Engineer: What makes this site hard to bind, chemically?

Analyst: It mixes greasy patches of phenylalanine, leucine and proline with acidic and basic side chains lying close together. A binder needs apolar surface for the first and correctly placed charges for the second, and a charge that suits one target residue may sit beside another of the same sign. The target is a sugar phosphate isomerase/epimerase from Desulfovibrionaceae, and the binder is a 90-residue minibinder. Every structure here is a model, and every effect on binding is a computed interface score, not a measurement.

Engineer: These are the two chains we start from.
Target: MPHNYISTKPGGSSSASGGDREKSAHTRPISVQAVQEKWNVRFPFTLAAPSFVLPAGAAENSLFLADYFPEIALLFFETEACLAYTETDLPAHLADLACSWNVHLPLDLRWEDGLDATWQKIDGLLNKAAYLSPHAYVLHPPTQPDMLVPLAARLRDKGVDPAMFLVENIGQCSLTPIWEQVVEGGYSACLDIGHILAYGQHDVLDLPGIWERTRMLHVYGAERRMKHWPLTELDAQGQEILCTMLEKVSDVTVTLELFDQTELFDSLDLLGQWISRWGNNK
Starting binder: MDDLDDITEEEVESRIQNFIRTLPRLLKRFQQNQENGDDDDDDELLQIMQIILQKLRQLLQRFGHKFSGGNYDEDKQEVDDLEEEVEGLE
The first step puts lysine in place of Arg25 on the binder's first helix. What does the arginine do, and does lysine serve as well?

Analyst: Arg25 lies against target Glu78 and forms a salt bridge with it. The lysine version is inferior by the score, so the starting design remains the incumbent. The model finds no placement it trusts for the variant, so there are no new contacts to read. Keeping the positive charge is evidently not enough here, and the contacts don't say why.

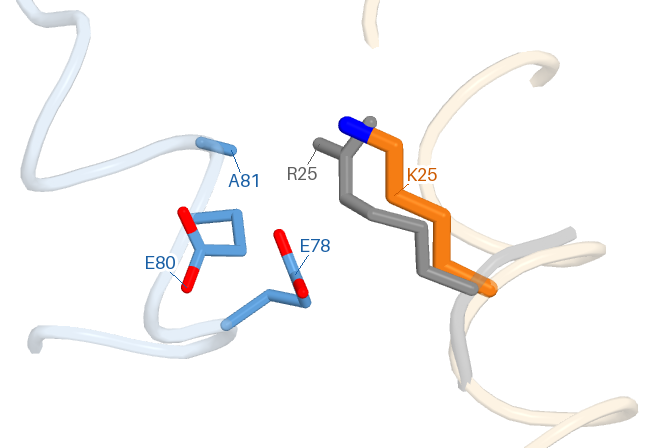
Close-up of lysine (orange) in place of Arg25 (gray), with target residues Glu78, Glu80 and Ala81 in blue. Each close-up shows one of several predicted models, with close polar atoms joined by dashes; the text counts only contacts that most of the models share.

Engineer: The next step pairs two substitutions on the second helix: aspartate in place of Glu44 and valine in place of Ile51. Both are slightly smaller. What were the old residues touching?

Analyst: Glu44 rests against target Leu107 and His140, and Ile51 against Phe52 and Phe259. The pair is superior by the score and becomes the incumbent. Asp44 keeps Leu107 but loses His140, while Val51 keeps both phenylalanines and adds Phe77. A small apolar side chain probably suits that aromatic cluster, though the pair was tested together and neither substitution can claim the gain.

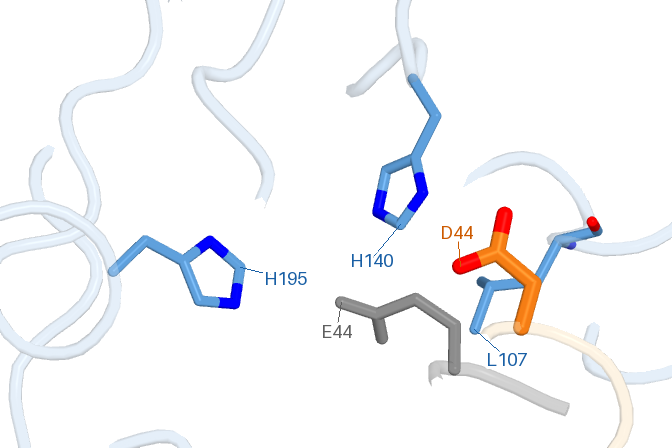
Close-up of aspartate in place of Glu44, with target residues Leu107, His140 and His195.

Engineer: Now three at once: glutamine in place of Arg25, histidine in place of Asp44 and tyrosine in place of Leu59, near the end of the second helix. What is at stake?

Analyst: The Arg25 salt bridge with Glu78, Asp44's contact with Leu107, and Leu59's contact with Pro55. The triple is far inferior by the score, and the incumbent stays. The modelled complex has no dependable arrangement. Losing the charge that pairs with Glu78 may contribute, but the three can't be separated.

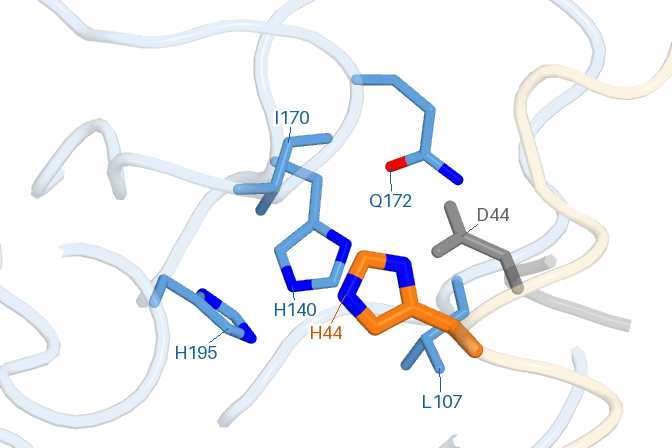
Close-up of histidine in place of Asp44, with target residues Leu107, His140, Ile170, Gln172 and His195.

Engineer: What about more aromatic surface: phenylalanine in place of Gln50 and also in place of Arg57, both on the second helix?

Analyst: Neither old residue holds a steady contact with the target in the incumbent. The double substitution is inferior by the score and is dropped. Again the model can't place the binder reliably, so the contacts give no reason, and this step alone doesn't show which phenylalanine matters.

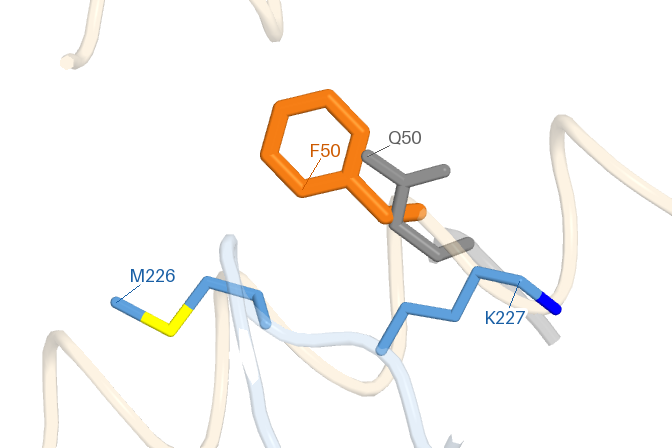
Close-up of phenylalanine in place of Gln50, with target residues Met226 and Lys227.

Engineer: A single substitution, then: aspartate in place of Ile48, mid-way along the second helix. What does the isoleucine contact?

Analyst: It sits against Phe77 and Leu107 of the target, both apolar. Aspartate is far inferior by the score, so Ile48 stays. No trustworthy pose survives. The likely reason is polarity: a charged side chain is a poor partner for a phenylalanine and a leucine.

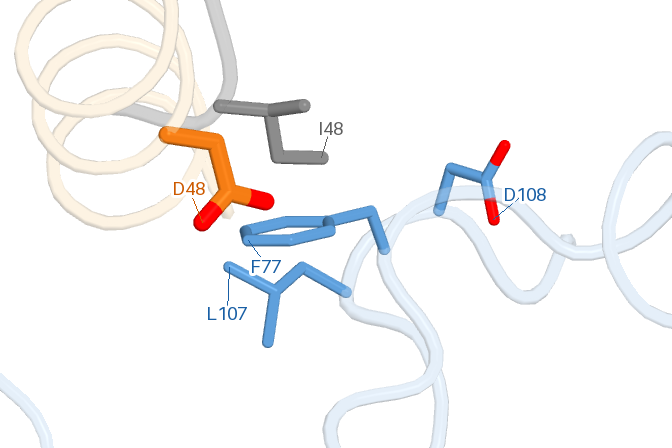
Close-up of aspartate in place of Ile48, with target residues Phe77, Leu107 and Asp108.

Engineer: The next step combines glutamate in place of Arg29 on the first helix, asparagine in place of Asp42 and isoleucine in place of Leu59. What do those positions do now?

Analyst: Arg29 pairs with target Asp108 through a salt bridge and also hydrogen-bonds to its backbone, though it sits near the like-charged Arg110. Asp42 has no steady contact, and Leu59 touches Pro55. The combination is far inferior by the score, and the incumbent holds. The prediction offers no confident interface. Glutamate would face Asp108 with the same charge, a plausible cause, but the other two changes cloud the verdict.

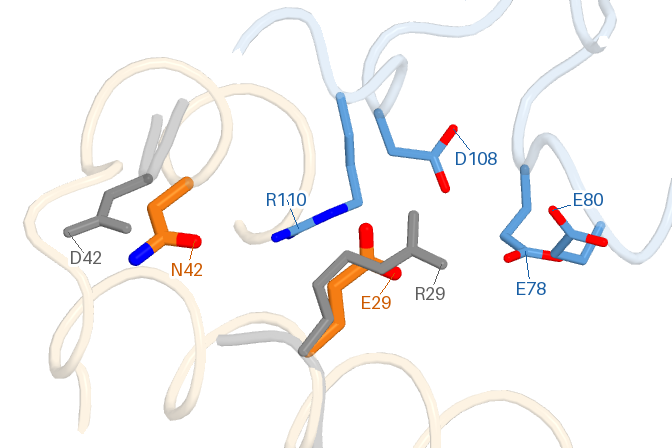
Close-up of glutamate in place of Arg29 and asparagine in place of Asp42, the variant laid onto the earlier design's pose, with target residues Glu78, Glu80, Asp108 and Arg110.

Engineer: Another triple: alanine in place of Asp40 in the loop between the helices, glutamine in place of Lys55, and arginine in place of Gln61 towards the end of the second helix. What are the old contacts?

Analyst: Asp40 leans on Thr143. Lys55 lies along Phe52, Leu54 and Pro55 and hydrogen-bonds to the backbone of Val53 and Phe259. Gln61 has no steady partner. The triple is superior by the score and becomes the incumbent. In a shifted pose, Gln55 hydrogen-bonds to the backbone of Phe52 and Phe259, Arg61 gains a salt bridge with Asp260, and Ala40 only grazes its neighbors. Arg29 now pairs with Glu78 too. The new charge pair at position 61 may help, but the credit belongs to the set.

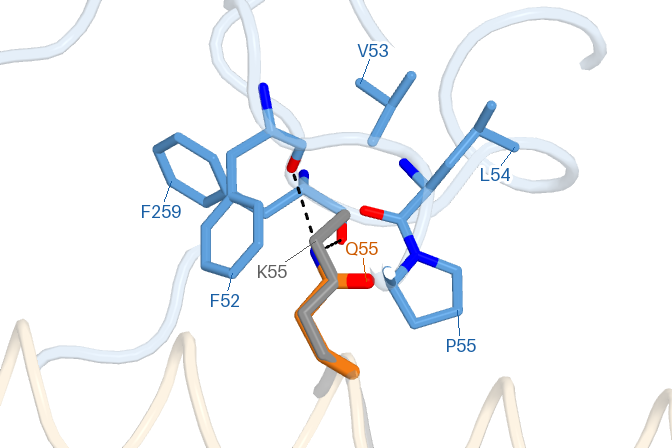
Close-up of glutamine in place of Lys55, the old binder laid onto the new pose, with target residues Phe52, Val53, Leu54, Pro55 and Phe259.

Engineer: Does anything change with lysine in place of Arg21 on the first helix and valine in place of Glu87 on the third?

Analyst: Arg21 has no steady contact, and Glu87 reaches target Arg225 only through a backbone hydrogen bond. The pair is level with the incumbent by the score, and it is not carried forward. Lys21 still touches nothing steadily, and Val87 loses the Arg225 contact. That bond appears to count for little in this pose.

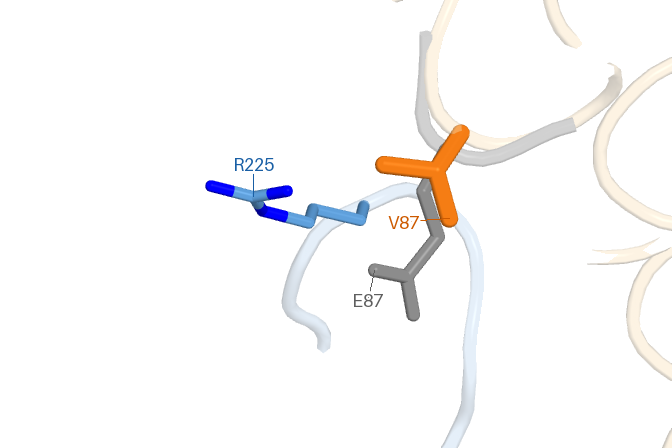
Close-up of valine in place of Glu87, with target residue Arg225.

Engineer: Back to position 29, this time with lysine in place of Arg29. The arginine now has two acidic partners, doesn't it?

Analyst: Yes, salt bridges with both Glu78 and Asp108. Lysine is superior by the score and joins the incumbent. It keeps Asp108 and gives up Glu78. The pose shifts, Glu90 comes to rest against Arg225, and Glu87 loses its backbone bond there. A positive charge facing Asp108 is retained, but the contacts don't explain why lysine does better.

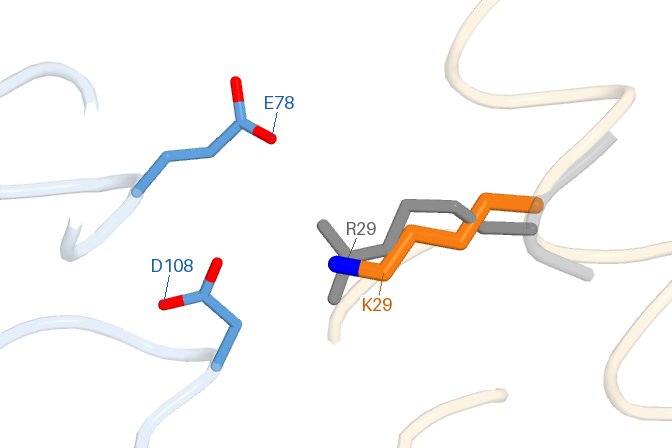
Close-up of lysine in place of Arg29, with target residues Glu78 and Asp108.

Engineer: Next, isoleucine in place of Asp3 near the start of the chain, isoleucine in place of Asp39 in the loop, and glutamate in place of Asp44. What do these aspartates do?

Analyst: Asp3 sits uncomfortably near the like-charged Glu60, Asp39 has no steady contact, and Asp44 touches Leu107. The result is on a par with the incumbent by the score, so the aspartates remain. Ile3 lies against Glu60 and Glu44 keeps Leu107. Relieving the repulsion at position 3 brings no visible net gain within this set.

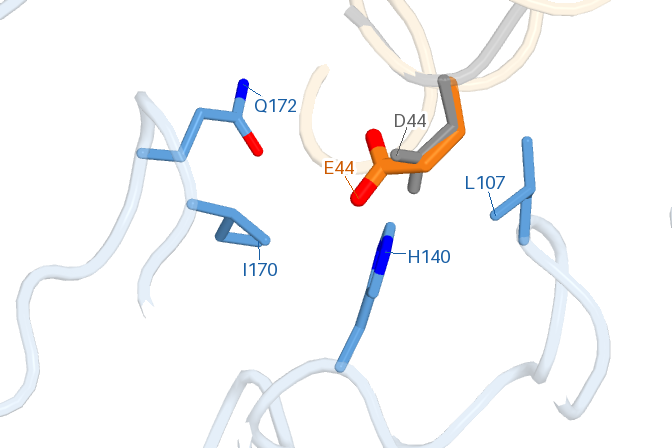
Close-up of glutamate in place of Asp44, with target residues Leu107, His140, Ile170 and Gln172.

Engineer: And methionine in place of Asp38, in the same loop?

Analyst: Asp38 has a salt bridge with Arg110 but lies near Glu112, which carries the same charge as it does. Methionine is neither superior nor inferior by the score, and Asp38 is kept. Met38 only brushes both residues, and Asp41 loses its own salt bridge with Arg110 as the pose moves. Removing an attraction and a repulsion together may roughly cancel out.

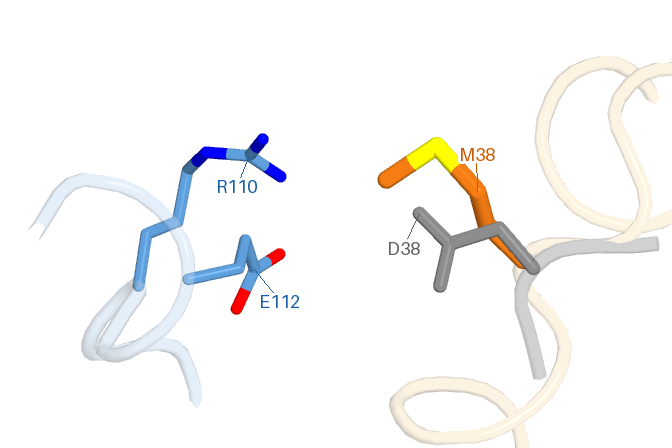
Close-up of methionine in place of Asp38, with target residues Arg110 and Glu112.

Engineer: Now isoleucine in place of Phe19 on the first helix. Both are apolar, so is the ring needed?

Analyst: Phe19 nestles among Tyr5, Phe52 and Pro55 of the target. Isoleucine is far inferior by the score, and Phe19 stays. Ile19 reaches only Ile6, and contacts elsewhere disappear, including Glu87's salt bridge with Arg225. The smaller, non-aromatic side chain probably fills this spot poorly.

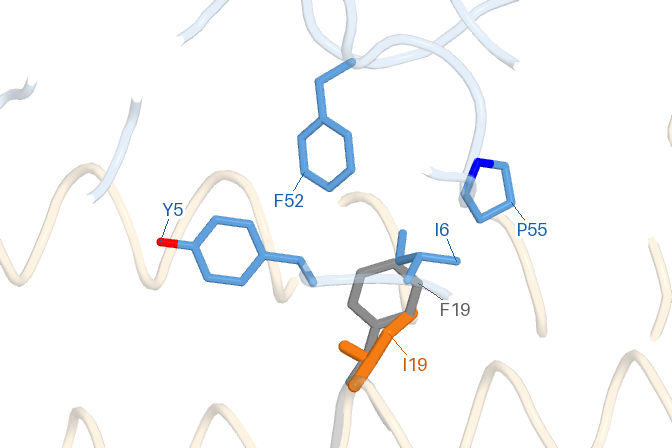
Close-up of isoleucine in place of Phe19, with target residues Tyr5, Ile6, Phe52 and Pro55.

Engineer: At the very end of the chain, consider valine in place of Glu90. That gives up a charge, so what was it doing?

Analyst: Glu90 makes a salt bridge with Arg225. Valine is nevertheless superior by the score and enters the incumbent. Val90 rests against both Arg225 and Met226, and Ile48 regains contact with Phe77. An apolar side chain beside Met226 may repay the lost charge pair.

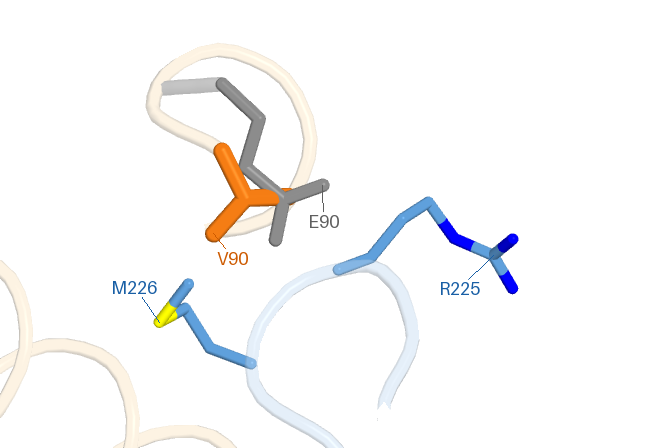
Close-up of valine in place of Glu90, with target residues Arg225 and Met226.

Engineer: Phenylalanine in place of Arg57 came up earlier alongside a second change. What happens when it is alone?

Analyst: Arg57 has no steady target contact, and neither does Phe57. The score barely distinguishes the two, so Arg57 remains. Gln55 loses a hydrogen bond to the backbone of Phe52, with no clear penalty. This hints that phenylalanine at position 50 caused the earlier trouble, although the incumbent has changed since.

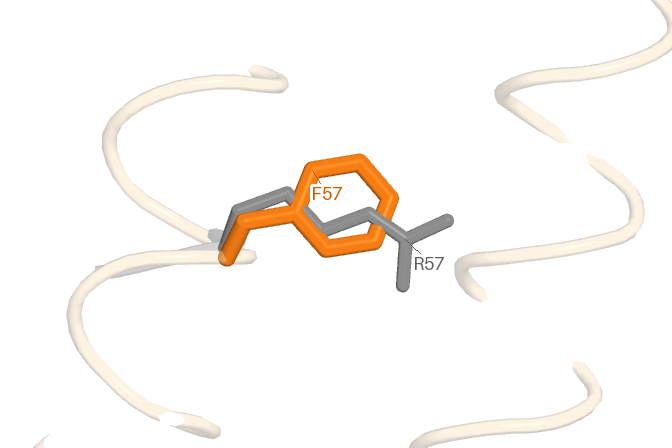
Close-up of phenylalanine in place of Arg57, with no target residue close enough to be drawn.

Engineer: And isoleucine in place of Gln47, on the second helix?

Analyst: Gln47 makes only slight contact with Glu223 and Met226. Isoleucine matches the incumbent by the score without displacing it. Ile47 settles against Met226, a sensible apolar match, but apparently not one that adds much.

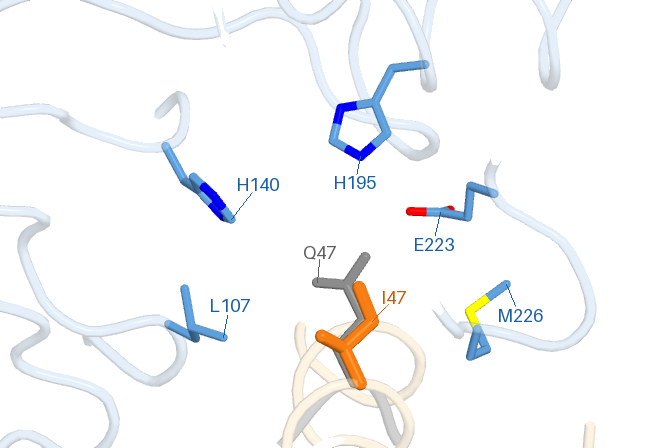
Close-up of isoleucine in place of Gln47, with target residues Leu107, His140, His195, Glu223 and Met226.

Engineer: So which design stands at the end?

Analyst: The one carrying Lys29, Ala40, Asp44, Val51, Gln55, Arg61 and Val90. It is far superior to the starting design by the score, with a confidently predicted interface.
Final binder: MDDLDDITEEEVESRIQNFIRTLPRLLKKFQQNQENGDDADDDDLLQIMQVILQQLRQLLRRFGHKFSGGNYDEDKQEVDDLEEEVEGLV

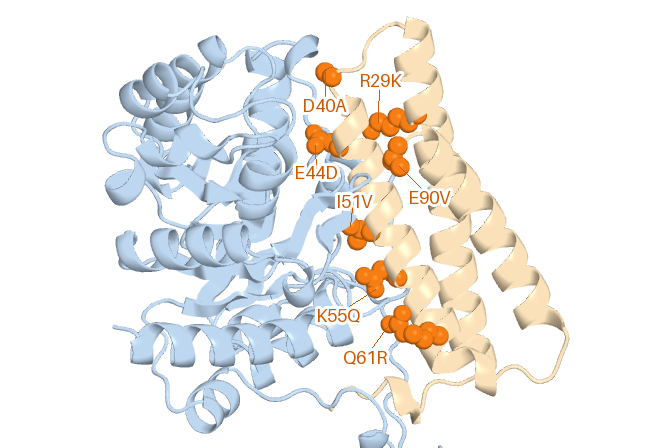
The whole final complex, with the target in pale blue, the binder in pale orange and the side chains that differ from the start as orange spheres.

Engineer: What does this target want from a binder?

Analyst: The predictions favor an apolar core. Phenylalanine at position 19 suits Phe52 and Pro55, and isoleucine there is a poor substitute. Position 48 wants an apolar side chain against Phe77 and Leu107, never aspartate. Valine at 51 fits the same aromatic neighborhood, though it was only tested alongside Asp44.

Around that core, charge must match its partner. Arginine at 25 faces Glu78, and lysine does worse there. At 29, lysine facing Asp108 is favored over arginine, while glutamate appeared only in a failed combination. Arginine at 61 pairs with Asp260, and glutamine at 55 bonds to the backbone of Phe52 and Phe259, but both arrived in one set. At 90, valine beside Arg225 and Met226 is preferred to glutamate.

Positions 38, 47 and 57 tolerate the single changes tried, so they look like poor places to seek large gains. Avoid placing a charge against the greasy patch, and treat phenylalanine at 50 with suspicion rather than certainty.